# Fitting a helical minibinder to a response regulator

How can a small protein cover exposed hydrophobic side chains while also satisfying the charged and polar groups around them? That is the problem posed by this site on a Chloracidobacterium response regulator containing CheY-like receiver, AAA-type ATPase and DNA-binding domains. The sequence shown may be only one domain of it. All structures and binding outcomes here are computer predictions, not measurements.

Target: MGRLPNTPPRILVIDDNQDVLDLLRDELTAEGYEVETAADGLAGLRALKRSKPDLVIIDIMMPHISGPAVMTLIGEKEHYRELRDVPMIIISAQSNIEYVREEGLPLGESDYLIKPIDFDRLHQLIRQKLAQPRTETPSQPDAAQTAGV

Starting binder, 67 residues: MENREYILRIIARYKKILADVQSGFAKLQSKGGSLTEDDREIMEDLKDLIREYKRAIKELIKEAEKQ

Modelled complex:
């Protein structure tokens, strides 16, 4: 039995396009989620400091603090250590997919969507991510045993 | 050969992150007296990250020069 929420899951959406924020808020609220939106990376960081969401949807390309920079802060700064088990879905324009992979982010096919957003796929990913154990971080399998020490 | 090019790619990646973080810090700094407590904590994290990435880039440049 996976994690069963006692309250609606809380989703934070971070994107500098207001039309995308409005669309995702409407769609996800209709599916029964509690939705908070942030119009840039700094607003997203403020929202994360206020309360821990159950899932984050984040655009890769935003001015000033980009999606990768937000992820770097979460991964590296002590203030955000309790957020590191929060699943994330990356939203990217088609032209930015190579940028995502070049940045060395540990992203699999189940971690991102290409704009324009396919909502059936989005709901599928959200359900998949919310069903996963919270100790999961994307990692490459190590084919060789790490030598002791 | 291959080690040097790999190190140079890491340096480029770190420089992109550094530029983003510097831009975010400057945006918050421009708010001046309207900074919230959350903004101040974010600014401290960004400042630490700037320092850490500048140091890491310097060390990586030295390592690349040894290749």

Swaps are always made in the binder. Each variant is built on and compared with the baseline, the best design so far.

## Polar contacts on the two helices

Q: Binder D20, on helix 1, hydrogen-bonds to target S66. What does D20N do?

A: Predicted affinity falls. Asparagine rests against target H64 and S66 without that hydrogen bond, suggesting that the amide is a poorer partner for this loop.

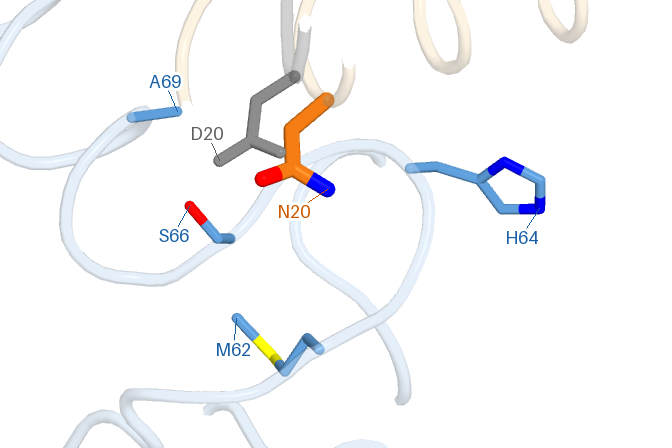
D20N near target H64 and S66, with the old side chain gray, the new one orange and target residues blue. These views use one predicted model apiece and draw its polar contacts as dashes; the text follows the consensus of the predictions, so the two can differ.

Q: On helix 2, binder D39 forms a salt bridge with target R46. Does D39E change anything?

A: It is predicted to impair binding. Glutamate keeps the charge but makes no steady contact, so the bridge probably depends on the shorter side chain.

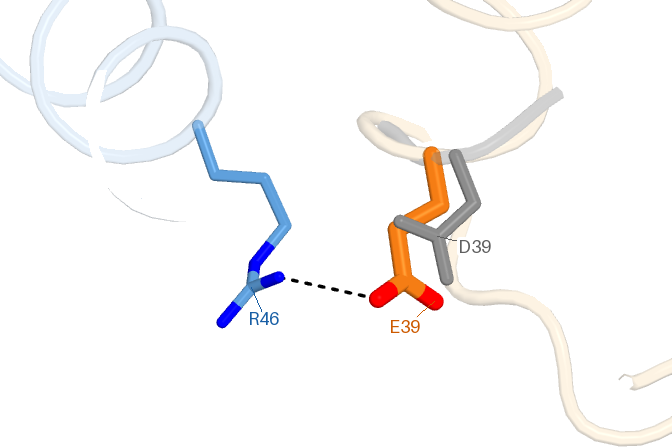
D39E near target R46.

Q: Binder D45 lies against target K77 and H79 and hydrogen-bonds to the histidine. How does D45S fare?

A: Predicted affinity decreases. Serine only grazes the target, and binder E41 loses its salt bridge with target K49. Aspartate's reach and charge plausibly suit this basic patch better.

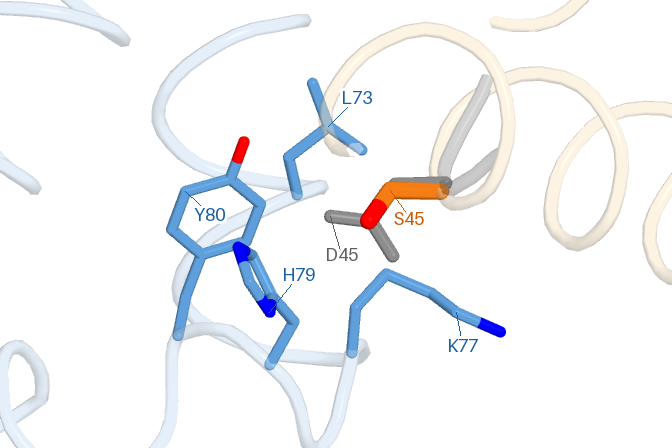
D45S beside target K77, H79 and Y80.

Q: What if binder D20, the partner of target S66, is changed by D20S?

A: Predicted affinity rises, and this variant becomes the baseline. Serine keeps a hydrogen bond to target S66 and adds bonds to the backbone of H64 and S66. A small hydroxyl seems to fit closer to the loop than a carboxylate or amide.

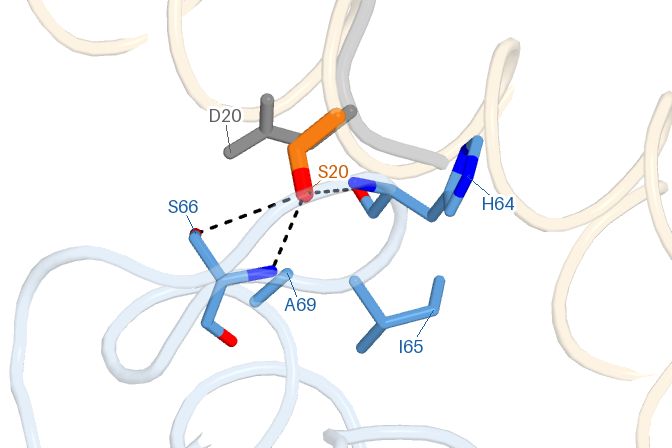
D20S beside target H64, I65 and S66.

## The flanks of the interface

Q: Binder I7 has no steady contact, I17 touches target T72, and D38 touches target K49. What follows from I7V + I17M + D38S?

A: Predicted affinity falls sharply. Neither V7 nor M17 holds a contact, S38 only brushes target K49, and binder E52 loses its bridge to target K77. Looser packing may be responsible, but no single swap can be blamed.

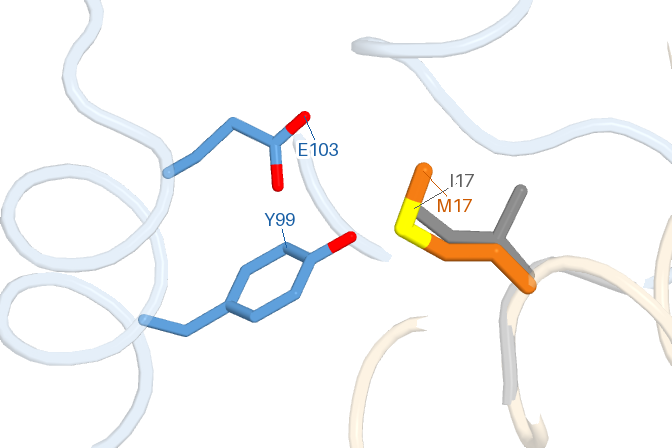
I17M near target Y99 and E103, with the old binder laid onto the new pose.

Q: In the baseline, binder K16 rests on target Y99, K27 on target L42 and H64, and D38 on target K49. What about K16R + K27V + D38E?

A: The set is predicted to improve binding and is carried into the baseline. R16 bridges to target E103 and hydrogen-bonds to the backbone of E102. V27 retains its predecessor's packing, while E38 makes only glancing contact. Arginine's ability to donate several hydrogen bonds is a plausible explanation, though the credit belongs to the group.

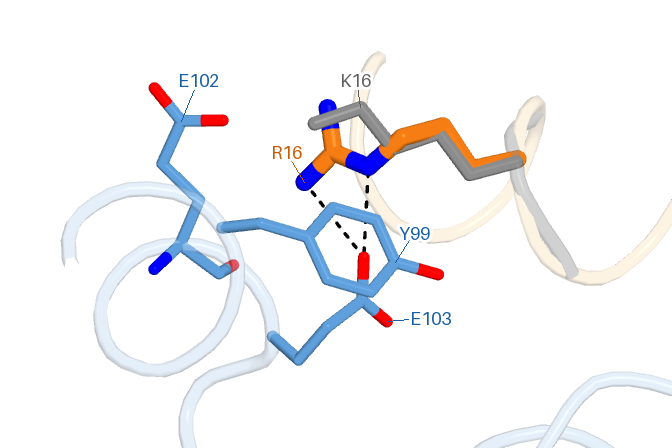
K16R with target Y99, E102 and E103.

Q: Binder D48 only skims target K77. What is the effect of D48E?

A: Predicted affinity is about the same, and the baseline stays. The longer side chain does form a salt bridge with target K77, but an exposed ion pair may gain little over contact with water.

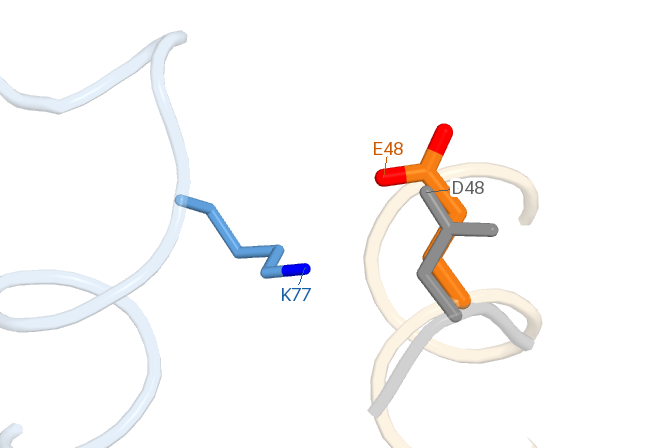
D48E near target K77.

## The H64 loop and its neighbours

Q: Binder R13 lies against target E103, S23 hydrogen-bonds to target H64, and L46 sits on target I65 and L73. How does R13F + S23N + L46S compare?

A: Predicted affinity decreases. F13 touches target E103 and L105, N23 bonds to the backbone of target H64, and S46 scarcely reaches target L73. Lost hydrophobic packing could matter, but the swaps are not separated here.

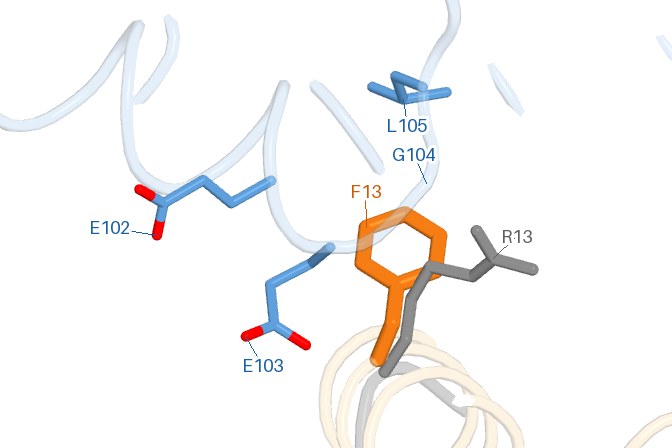
R13F beside target E103 and L105.

Q: Binder G24 lies just within reach of target L42, H64 and I65, D39 pairs with target R46, and D45 bonds to target H79. What does G24H + D39W + D45S give?

A: Predicted affinity falls a long way. The binder adopts a different pose, with H24 and W39 making no steady contact and S45 drifting toward target M61 and A93. Crowding at position 24 and the removal of both aspartates are possible causes.

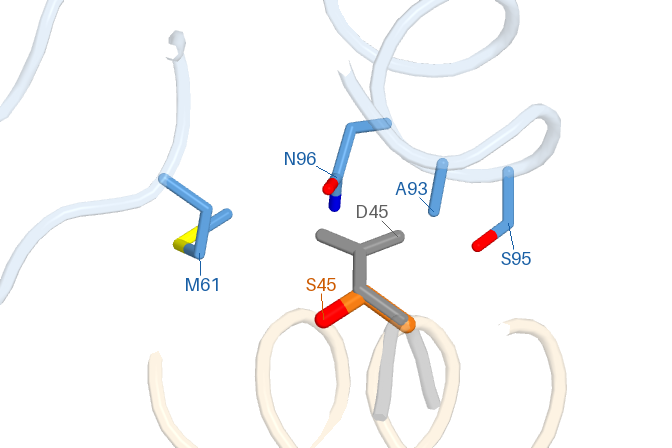
D45S near target M61, A93, S95 and N96, with the old binder laid onto the new pose.

Q: Binder S23 both touches and hydrogen-bonds to target H64. What does S23N do alone?

A: It is predicted to impair binding. Binder N23 and G24 now bond to the backbone of target H64, but binder S20 no longer does, and binder L46 loses touch with target I65. The larger amide apparently disturbs the fit, which may also have hurt the earlier combination containing it.

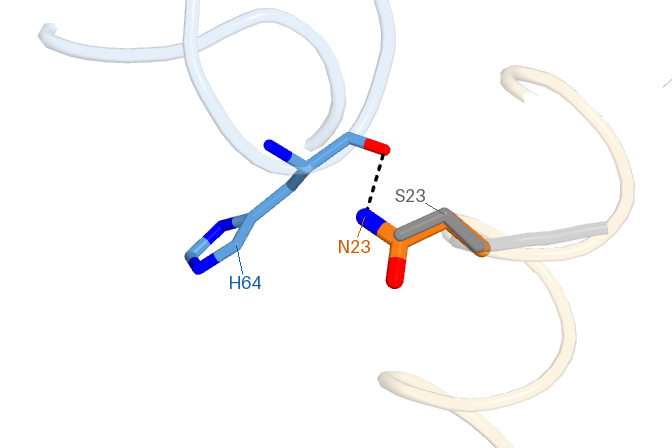
S23N beside target H64.

## The start of helix 1

Q: Binder E2 has no steady target contact. What comes of E2L?

A: Predicted affinity hardly moves, so the baseline is kept. Leucine makes no steady contact either, as expected for a position away from the interface.

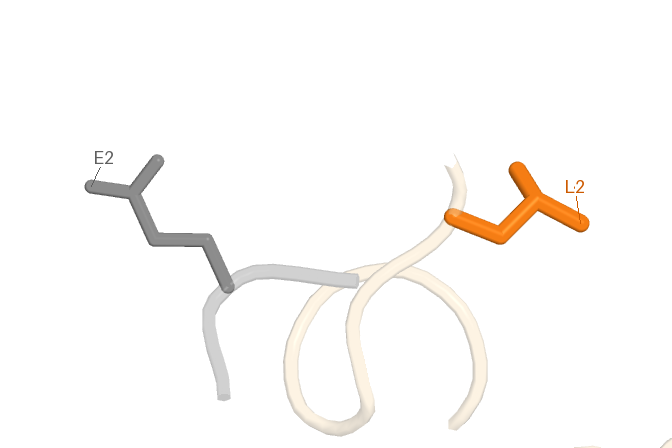
E2L with the old binder laid onto the new pose and no target residue close enough to draw.

Q: Binder R13 rests against target E103. How does R13E fare?

A: Predicted affinity falls. Glutamate still touches target E103, so repulsion between like charges is the likely reason.

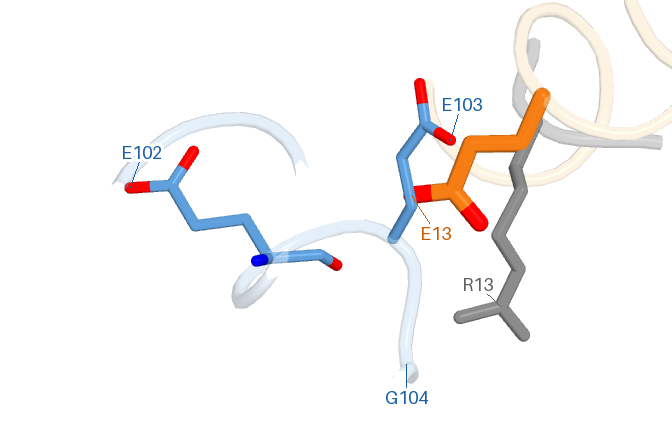
R13E near target E102 and E103.

Q: And R13H, at the same contact with target E103?

A: Predicted affinity is essentially unchanged, and arginine stays. Histidine hydrogen-bonds to target E103, suggesting that this position can do without a full positive charge while disfavoring a negative one.

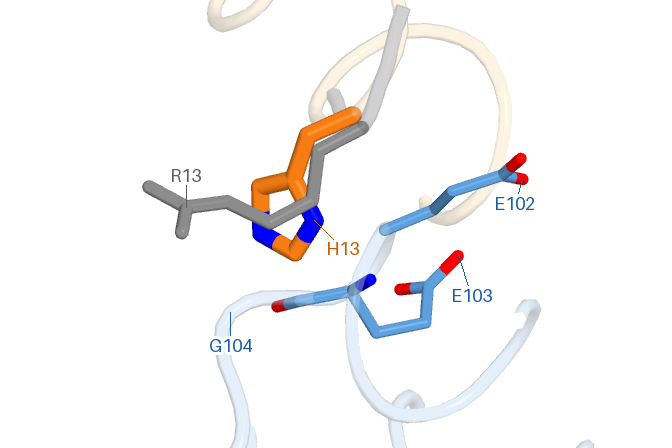
R13H near target E102 and E103.

## Across the helical face

Q: Binder S20 bonds to the target's H64–S66 loop, K31 sits near the like-charged target R46, and E52 bridges to target K77 while close to target E76. What is the result of S20Y + K31W + E52N?

A: Predicted affinity decreases steeply, and the pose shifts. Y20 lands on target P68 and Y99, W31 on target L42 and H64, and N52 on target A144. Binder S20's hydrogen bonds and S23's hold on target H64 are gone, perhaps because the bulky rings displace helix 1.

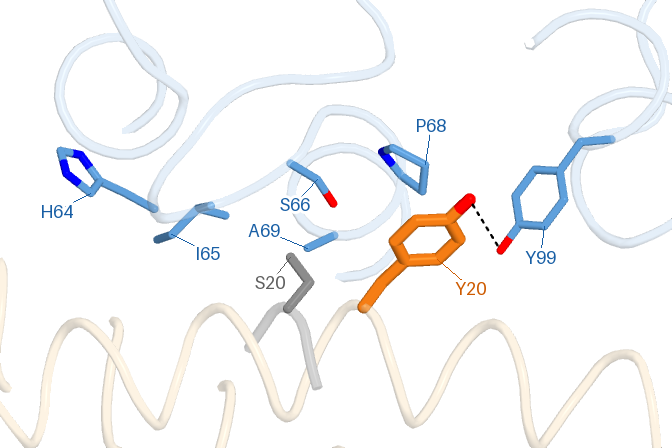
S20Y among target H64, S66, P68 and Y99.

Q: Binder E52 lies between attraction to target K77 and repulsion from target E76. What does E52N do by itself?

A: Predicted affinity holds about level, leaving the baseline in place. N52 has no steady contact, while binder D48 takes over the bridge to target K77. The preceding loss therefore probably involves one or both aromatic swaps.

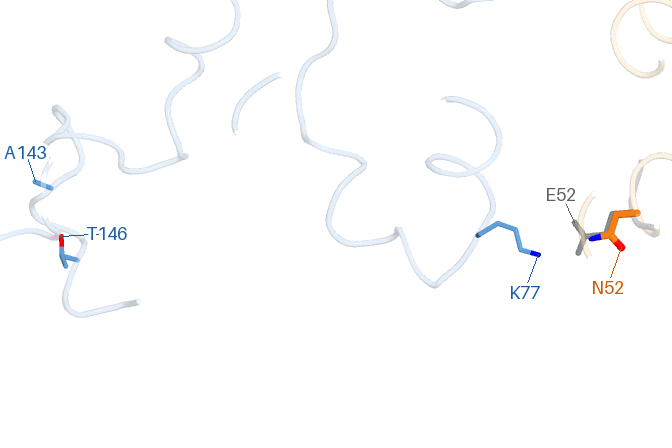
E52N near target K77, A143 and T146.

Q: Binder D39 pairs with target R46, I42 nestles against target L45, R46 and K49, and D45 meets target K77 and H79. What about D39V + I42V + D45L?

A: This is predicted to impair binding severely. V39 only brushes target L42, V42 packs on that residue instead of the former partners, and L45 of the binder touches target K77, H79 and Y80 without a hydrogen bond. Binder S20 also loses its bonds to the target backbone. Nonpolar contact seems a poor substitute for the aspartates, though the smaller valine at 42 may contribute.

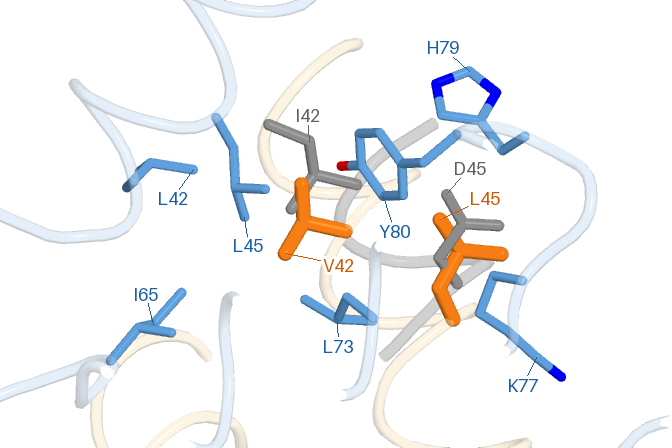
D45L and I42V with target L42, L45, K77 and H79.

Q: Binder S20 bonds to target H64 and S66, L28 rests on target L42, and D45 bonds to target H79. How does S20D + L28E + D45Q fare?

A: Predicted affinity falls. E28 gains a bridge to target R46, but D20 lacks serine's backbone bonds, Q45 touches target H79 and Y80 without hydrogen bonding, and binder E41 loses its bridge to target K49. Undoing the earlier gain at position 20 probably explains part of the decrease.

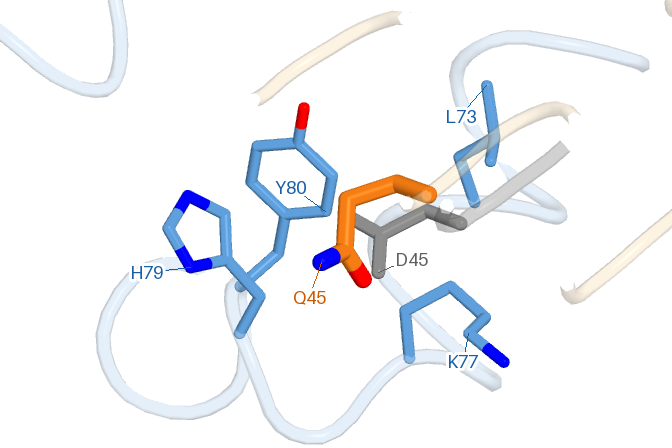
D45Q beside target K77, H79 and Y80.

## What this target wants

The best design carries D20S + K16R + K27V + D38E. Its predicted affinity is far above the start's, and its interface is modelled with confidence.

Final binder: MENREYILRIIARYKRILASVQSGFAVLQSKGGSLTEEDREIMEDLKDLIREYKRAIKELIKEAEKQ

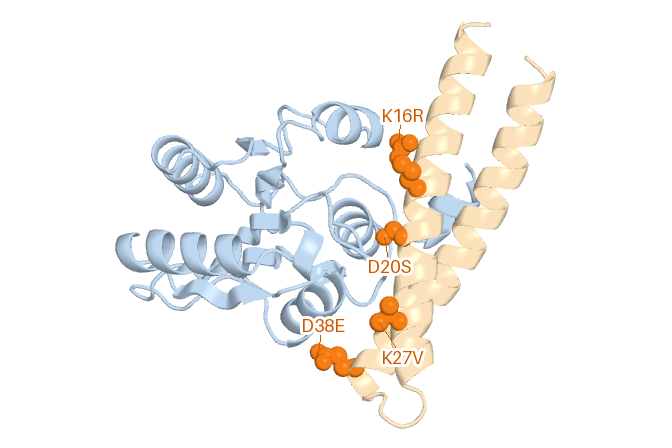
The final complex, with the target pale blue, the binder pale orange and the changed side chains as orange spheres.

On helix 1, the predictions favor serines at binder positions 20 and 23, bonding to the target's H64–S66 loop. Toward target E102 and E103, they accept arginine or histidine at binder position 13, and favor R16 as part of a set with V27 and E38. On helix 2, they favor aspartates at binder positions 39 and 45, facing target R46 and H79.

Binder V27, L28, I42, L46, L49 and Y53 cover target L42, L45, I65, T72 and L73. Keeping these nonpolar contacts fits the models, although none was tested alone. Binder positions 2, 48 and 52 tolerate the swaps tried.

The predictions argue against enlarging the two serines, placing an acid at position 13, or replacing either key aspartate, even with glutamate at 39.